A lysine projecting from a loop, met by a cluster of acidic binder side chains, was the most distinctive residue of the site examined here. It belonged to the target, an AMP-binding enzyme C-terminal domain-containing protein from Desulfallaceae, against which variants of an 89-residue minibinder were ranked. None of these binders was made or assayed, and their structures and binding effects are all predictions.

The target sequence was: MTDTLSPNTLVLQVRKMEKALITHPNVADAVVIPQHSPAGEQRIRAFVEPADPPPSAESILAHFKNDWPDIQVPVDIIFKSIPRTPSGKVIRQQLLDS

The starting binder sequence was: HLVKKQLITWFGVEYILSKKEMKKLKKSMIKGLPYVYKELKKDDSEKEAMNIIDDHIEFINVMDALINGREPEKYDNVTFVEVEVPDEQ

Structure prediction before any mutation:
Amino acid sequence: MTDTLSPNTLVLQVRKMEKALITHPNVADAVVIPQHSPAGEQRIRAFVEPADPPPSAESILAHFKNDWPDIQVPVDIIFKSIPRTPSGKVIRQQLLDS
Amino acid sequence: HLVKKQLITWFGVEYILSKKEMKKLKKSMIKGLPYVYKELKKDDSEKEAMNIIDDHIEFINVMDALINGREPEKYDNVTFVEVEVPDEQ
């Protein structure tokens, strides 16, 4: 997709990215929140909860790009605990608040 | 000349939609829900799949309210604001 993804395709693609990140042995949890705006810059934000030992951002990015070698937008690795409700739903407001 | 549309943000993506476009997108999203669920269930638990389906229903509910002139419910994952944009004619 170039500038705008359909909602159904977006969610499926985002979920595949998250699962690719979680396969990294030092990633305990991951949430992907893309950023697309009409002003033009598009990027992928990968929020990663590290396992022990904590990974470098570089190793996570390399691992991700093995599964997504053709990705054309910046990928940001952001280390953070992933806030979830008891039902397991990501609390995105808390994730984006810092 | 400018027309009024809704700027809706969902999952980090901005959608600028007329009422007609919201009706079309709402119908398309509802129609696609069973497919999204089936695809998610291939690799996700029932609980995770249903959480993601709920995210879609939030977007659908916001569009439904806006189409019918009602105040939408506030959700963490969906934002909306009226904007004026150039007519695409």
């Amino acid at each position: 997709m170039t500038d705008t993804l359909s909602p159904n395709t977006l969610v499926l693609q985002v979920r595949k990215m998250e699962k690719a990140l979680i396969t990294h042995p030092n990633v305990a949890d991951a949430v992907v929140i893309p950023q697309h705006s009409p002003a033009g810059e598009q990027r992928i934000r990968a929020f990663v909860e590290p396992a022990d030992p904590p990974p470098s951002a570089e190793s996570i990015l390399a691992h991700f790009k093995n599964d997504w070698p053709d990705i054309q937008v910046p990928v940001d690795i952001i280390f953070k605990s992933i806030p979830r409700t008891p039902s397991g739903k990501v609390i995105r407001q808390q994730l984006l608040d810092s | 000349h400018l027309v009024k549309k809704q700027l809706i943000t969902w999952f980090g993506v901005e959608y600028i939609l007329s009422k007609k476009e919201m009706k079309k997108l709402k119908k398309s999203m509802i129609k696609g829900l069973p497919y999204v669920y089936k695809e998610l269930k291939k690799d996700d638990s029932e609980k995770e799949a249903m959480n993601i389906i709920d995210d879609h229903i939030e977007f659908i509910n916001v569009m439904d309210a806006l189409i019918n002139g009602r105040e939408p419910e506030k959700y963490d994952n969906v934002t909306f604001v009226e904007v004026e944009v150039p007519d695409e004619q």

Initially, binder Asp54, Asp55 and Glu58 formed salt bridges with that lysine, Lys89, while mostly hydrophobic binder residues covered the target helix bearing Pro7, Leu10, Val11 and Leu12. Each mutation was made in the best binder so far, termed the working design, and was carried forward only if the mutant outranked it.

Mutating glycine 32 to leucine altered a position in the binder's first helix that only grazed target Asn8. The mutation appeared inconsequential for predicted binding. Leucine did pack against Asn8, but a nonpolar contact with a polar amide probably offered little.

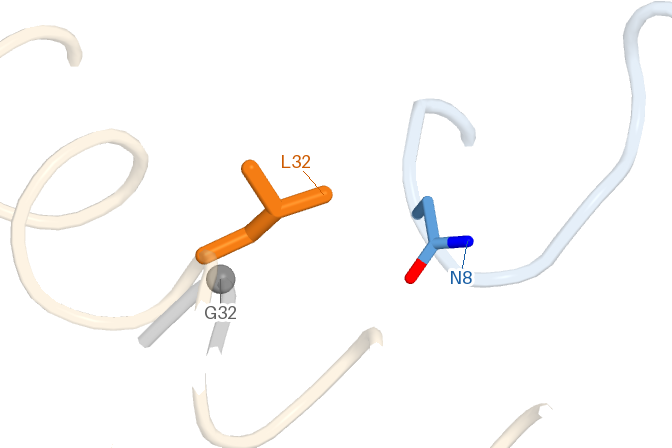
Glycine 32 to leucine beside target Asn8, with the old residue in gray, the new in orange and the target's in blue. Only one of the repeated predictions is pictured each time, with dashes for its possible hydrogen bonds; only those that persist from model to model count as bonds in the text.

Aspartate 76 to glutamine changed a binder loop residue lying at the fringe of target Ile91 and Gln93. Here computed binding held steady. Glutamine remained just as loosely engaged, suggesting that the charge mattered little.

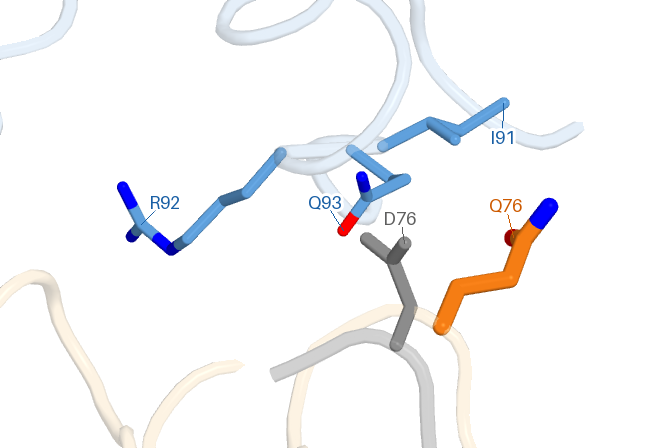
Aspartate 76 to glutamine, with target Ile91, Arg92 and Gln93.

Aspartate 43 to glutamate lengthened a first-helix residue that rested against target Lys19 and hydrogen-bonded to it through the binder backbone. The predicted effect was neutral. That packing was lost and binder Asp76 settled against target Ile91, while the hydrogen bond, which needed no particular side chain, survived.

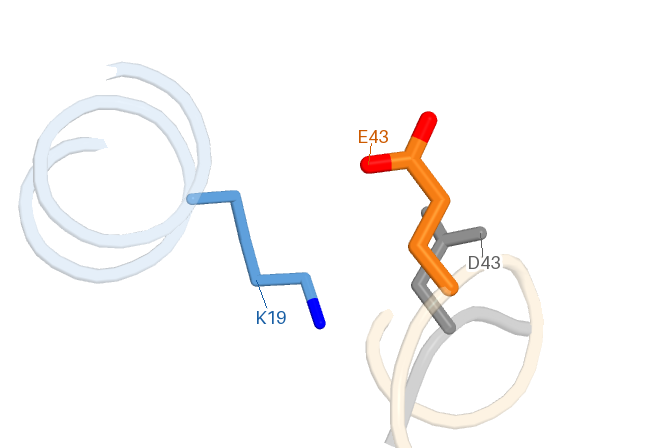
Aspartate 43 to glutamate, with target Lys19.

Phenylalanine 11 to tyrosine added a hydroxyl to a binder loop residue packed against target Val11 and Arg92. The mutant's predicted affinity increased, and it became the working design. Tyrosine kept both contacts, and binder Asp76 gained one with target Ile91. A ring with a polar tip may suit a surface shared by valine and arginine, although no new hydrogen bond accounted for the gain.

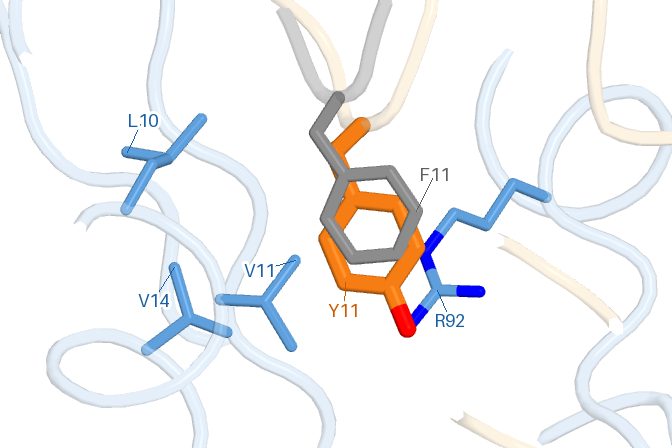
Phenylalanine 11 to tyrosine, with target Leu10, Val11, Val14 and Arg92.

Leucine 40 to tryptophan enlarged a first-helix residue seated on target Leu12 and Arg15. When this was modelled, the complex was strongly destabilized. Tryptophan additionally reached target Val11, as did binder Ile52, but binder Asp44 lost its packing against target Arg15, binder Asp55 its salt bridge to target Arg92, and binder Asp76 its contact with target Ile91. The bulky ring probably forced the surrounding interface out of position.

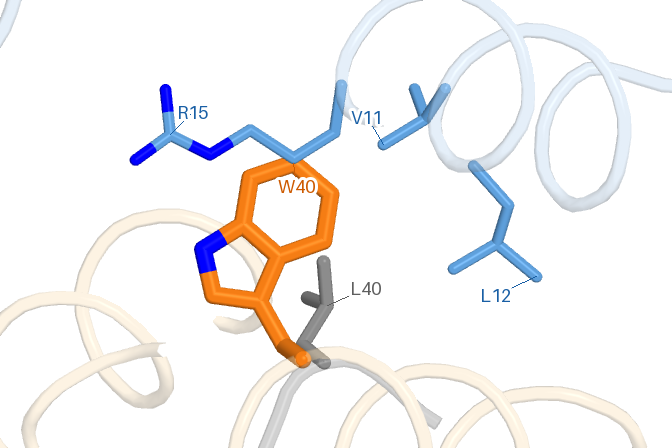
Leucine 40 to tryptophan, with target Val11, Leu12 and Arg15.

In the binder's second helix, glutamate 58 to aspartate shortened a salt-bridge partner of target Lys89. The mutant was predicted to associate about as readily as the working design. The bridge persisted, presumably because the flexible lysine could accommodate either length.

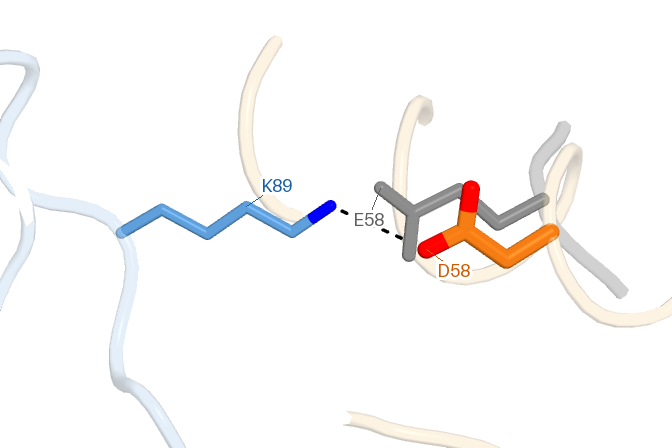
Glutamate 58 to aspartate, with target Lys89.

Aspartate 76 to asparagine removed the charge from a residue that by now lay against target Ile91. This appeared immaterial to computed binding. Asparagine, being similar in shape, preserved the contact.

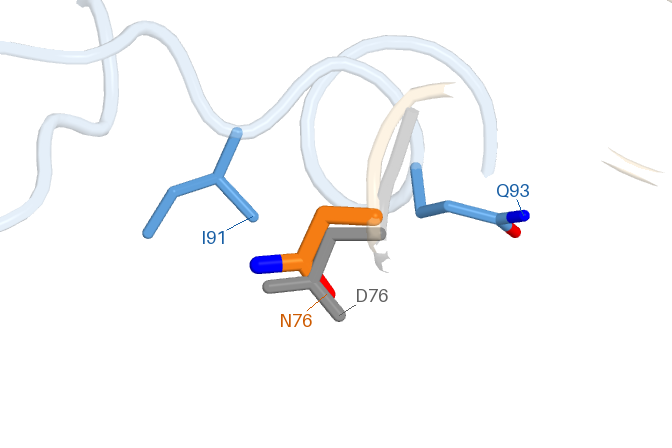
Aspartate 76 to asparagine, with target Ile91 and Gln93.

Threonine 79 to serine trimmed a residue in the binder's third strand that brushed target Gln93. Here predicted binding stayed level. Serine made no lasting target contact, and binder Asn77 gained a hydrogen bond to target Arg92. The threonine methyl group therefore seemed dispensable.

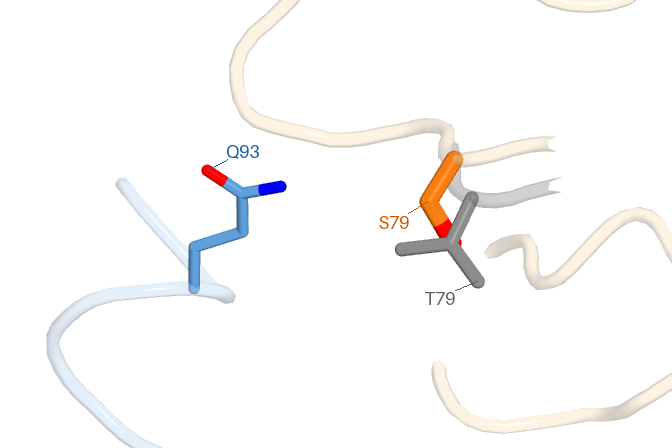
Threonine 79 to serine, with target Gln93.

Isoleucine 52 to aspartate placed a charge where the second helix leaned on target Arg15. The prediction was unfavorable. Yet aspartate formed a salt bridge with Arg15 and touched target Val11, and binder Trp10, Val13 and Tyr15 gained contacts, although binder Asp44 no longer packed against Arg15. The cost of stripping water from a carboxylate beside a nonpolar surface may have outweighed these additions.

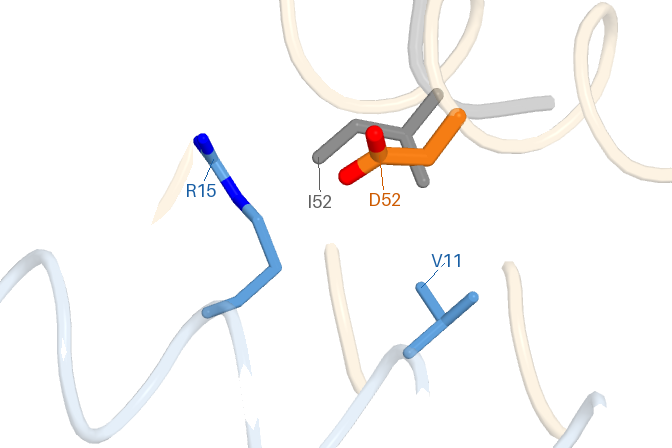
Isoleucine 52 to aspartate, with target Val11 and Arg15.

Aspartate 76 to tyrosine introduced a ring at the loop position touching target Ile91. The mutant's expected affinity was maintained. Tyrosine kept that contact and added a main-chain hydrogen bond with the backbone of target Gln93. Since acid, amide and aromatic residues ranked alike, this side chain probably contributed little.

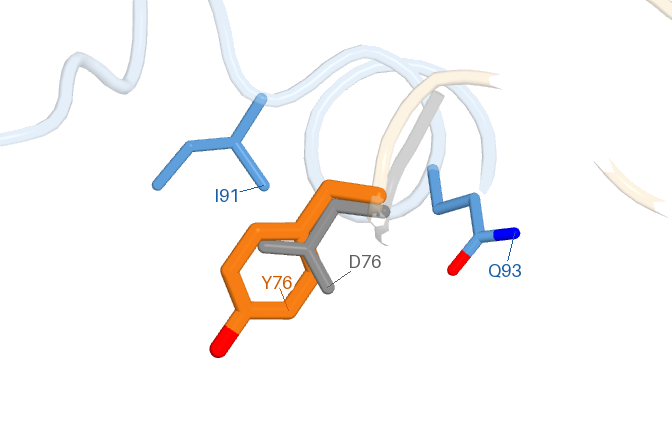
Aspartate 76 to tyrosine, with target Ile91 and Gln93.

Asparagine 51 to glutamine extended a second-helix residue that hydrogen-bonded to the backbone of target Ser87 and packed against Lys89. With this mutation, the modelled complex was destabilized. Glutamine only skimmed target Ser87, Gly88 and Lys89, and binder Lys47 lost contact with Ser87, suggesting that the longer side chain fitted poorly against this loop.

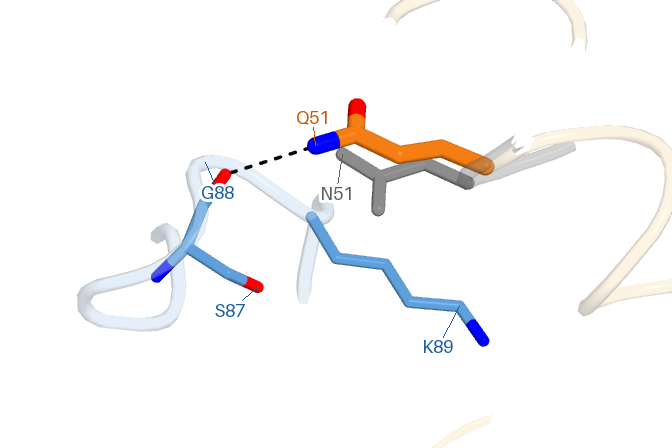
Asparagine 51 to glutamine, with target Ser87, Gly88 and Lys89.

Tryptophan 10 to phenylalanine reduced the ring in the binder's first strand that covered target Pro7 and Val11. The mutant was predicted to associate more readily than the working design and replaced it. Phenylalanine retained both contacts and, along with binder Tyr11, reached target Leu10. Target His36 also gained a backbone hydrogen bond with binder Gly12 and packing from binder Val13. The smaller ring likely let this whole segment settle closer.

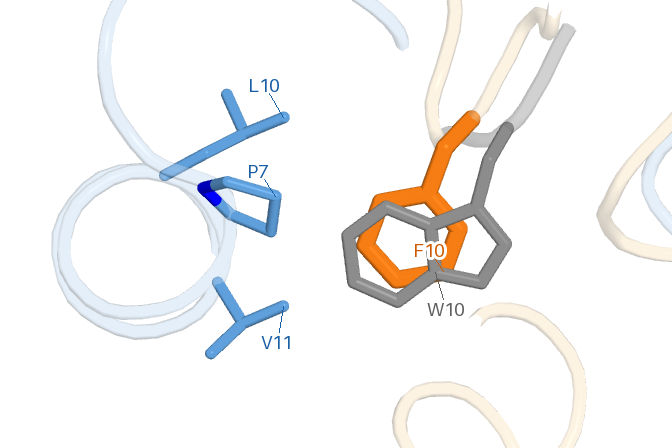
Tryptophan 10 to phenylalanine, with target Pro7, Leu10 and Val11.

Asparagine 51 to alanine removed the amide from the residue that bonded to target Ser87 and touched Lys89. The mutation appeared to make no difference to predicted binding. Alanine still packed against Lys89, and binder Lys47 hydrogen-bonded to the backbone of target Pro86, while binder Asp76 and Thr79 lost contacts with target Gln93. The asparagine's hydrogen bond thus seemed replaceable, and glutamine's penalty more plausibly arose from its length.

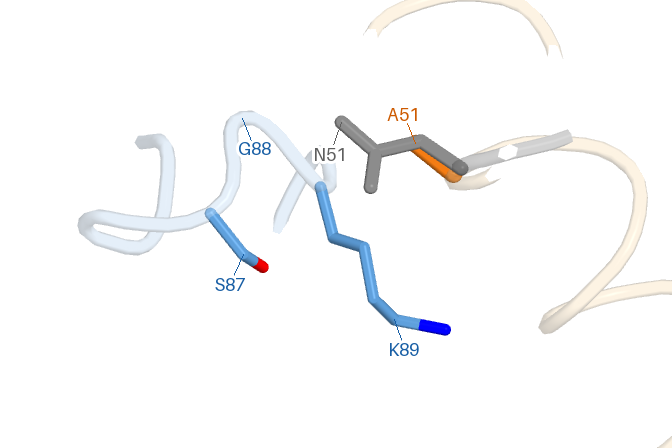
Asparagine 51 to alanine, with target Ser87, Gly88 and Lys89.

Leucine 25 to lysine put a charge on a first-helix residue adjoining target Pro7. Here modelled binding was essentially unchanged. Lysine also contacted the proline, its methylene groups perhaps standing in for leucine.

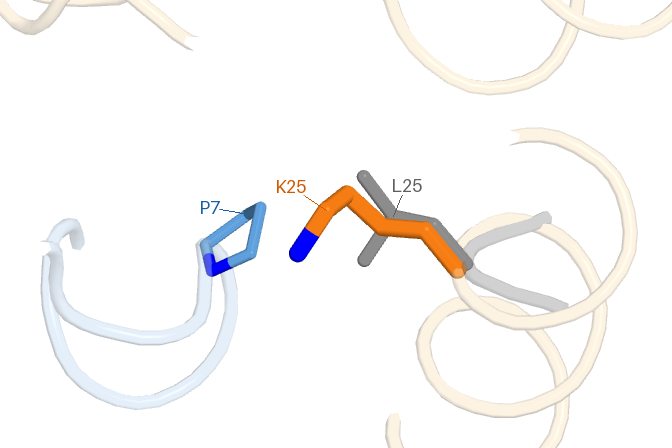
Leucine 25 to lysine, with target Pro7.

Tyrosine 11 to tryptophan enlarged a ring then in contact with target Leu10, Val11, Val14 and Arg92. The mutant's computed affinity decreased. Tryptophan lost Leu10, binder Gly12 and Glu14 lost their backbone hydrogen bonds with target His36, and binder Val13 shifted from His36 to target Pro34. The position apparently accommodated a single ring, preferably hydroxylated, whereas a fused one displaced the neighboring backbone.

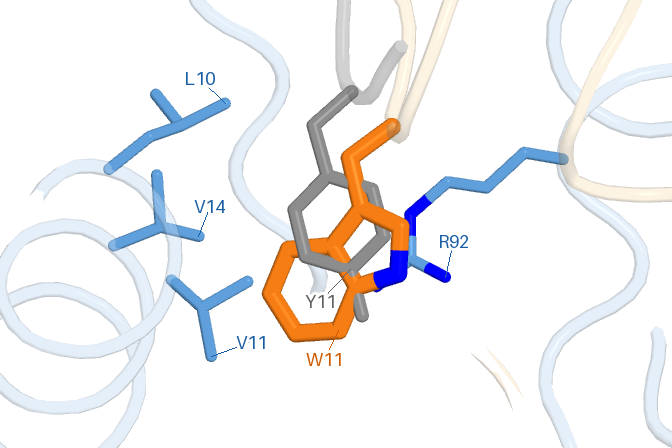
Tyrosine 11 to tryptophan, with target Leu10, Val11, Val14 and Arg92.

Histidine 56 to methionine replaced a second-helix residue that touched target Pro7 and Asn8 and hydrogen-bonded to the latter. When the mutation was modelled, the complex was stabilized, and this mutant became the working design. Methionine gave up the hydrogen bond and Pro7, packing instead against Asn8 and target Val11, while binder Val36 reached target Leu12. A flexible nonpolar chain probably matched this largely hydrophobic face better than the polar ring had.

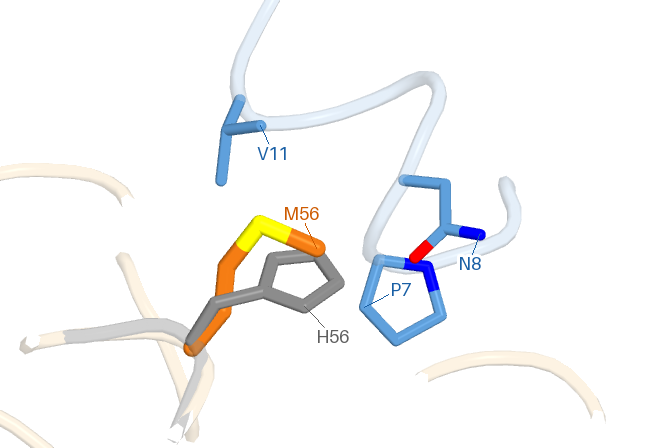
Histidine 56 to methionine, with target Pro7, Asn8 and Val11.

Phenylalanine 59 to valine shrank a second-helix residue resting on target Pro7. No appreciable effect on binding was predicted. Valine had no sustained contact with the target, but other binder residues still surrounded the proline and may have sufficed.

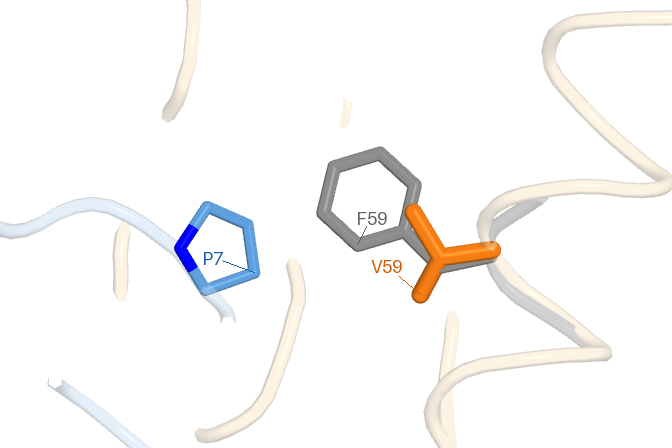
Phenylalanine 59 to valine, with target Pro7.

Lysine 47 to tyrosine exchanged a second-helix residue lying against target Ser87. The mutant was expected to associate about as readily as the working design. Tyrosine kept the contact and hydrogen-bonded to the Ser87 backbone, but binder Glu48 lost its packing against target Arg15, possibly offsetting any benefit.

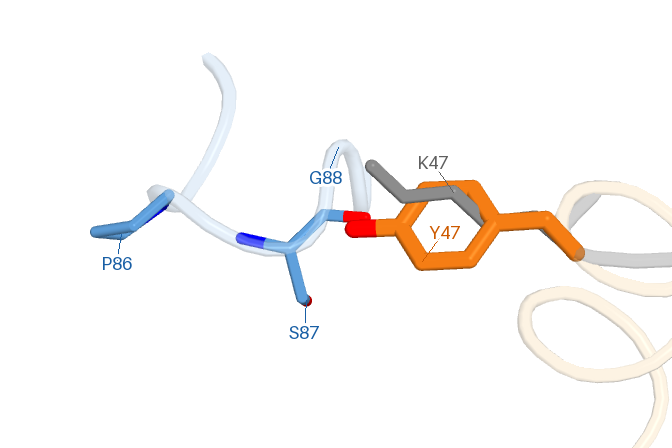
Lysine 47 to tyrosine, with target Pro86, Ser87 and Gly88.

The best design overall combined phenylalanine 11 to tyrosine, tryptophan 10 to phenylalanine and histidine 56 to methionine. It ranked far above the starting binder, and its interface was predicted with confidence.

Its sequence was: HLVKKQLITFYGVEYILSKKEMKKLKKSMIKGLPYVYKELKKDDSEKEAMNIIDDMIEFINVMDALINGREPEKYDNVTFVEVEVPDEQ

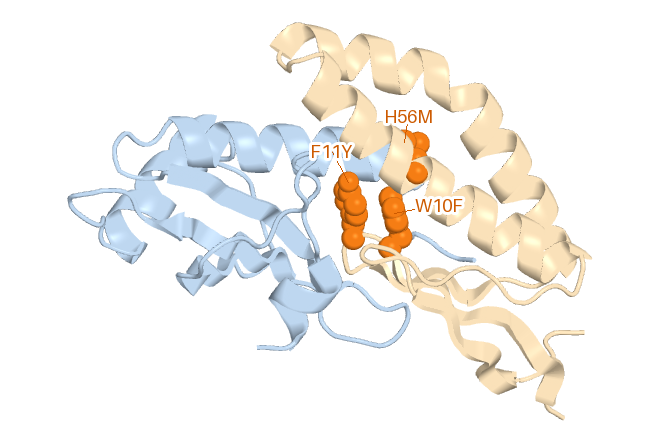
The whole final complex, with the target in pale blue, the binder in pale orange and side chains differing from the start as orange spheres.

Taken together, the predictions favored closely fitted, moderately sized side chains over target Pro7, Leu10, Val11 and Leu12: phenylalanine at binder position 10, tyrosine at 11, leucine at 40 and methionine at 56, with isoleucine at 52 against target Val11 and Arg15. Around this core, the best model paired the backbone of binder Gly12 and Glu14 with target His36, set binder Asp44 and Glu48 against the basic patch of target Arg15 and Lys19, and surrounded target Lys89 with acids at binder positions 54, 55 and 58. Binder positions 25, 32, 43, 47, 59, 76 and 79 tolerated the substitutions tried without benefiting from them. The predictions disfavored tryptophan at binder positions 10, 11 and especially 40, aspartate at 52, and glutamine at 51, where the shorter asparagine or alanine sufficed. On this target, they rewarded steric fit more consistently than an added hydrogen bond or salt bridge.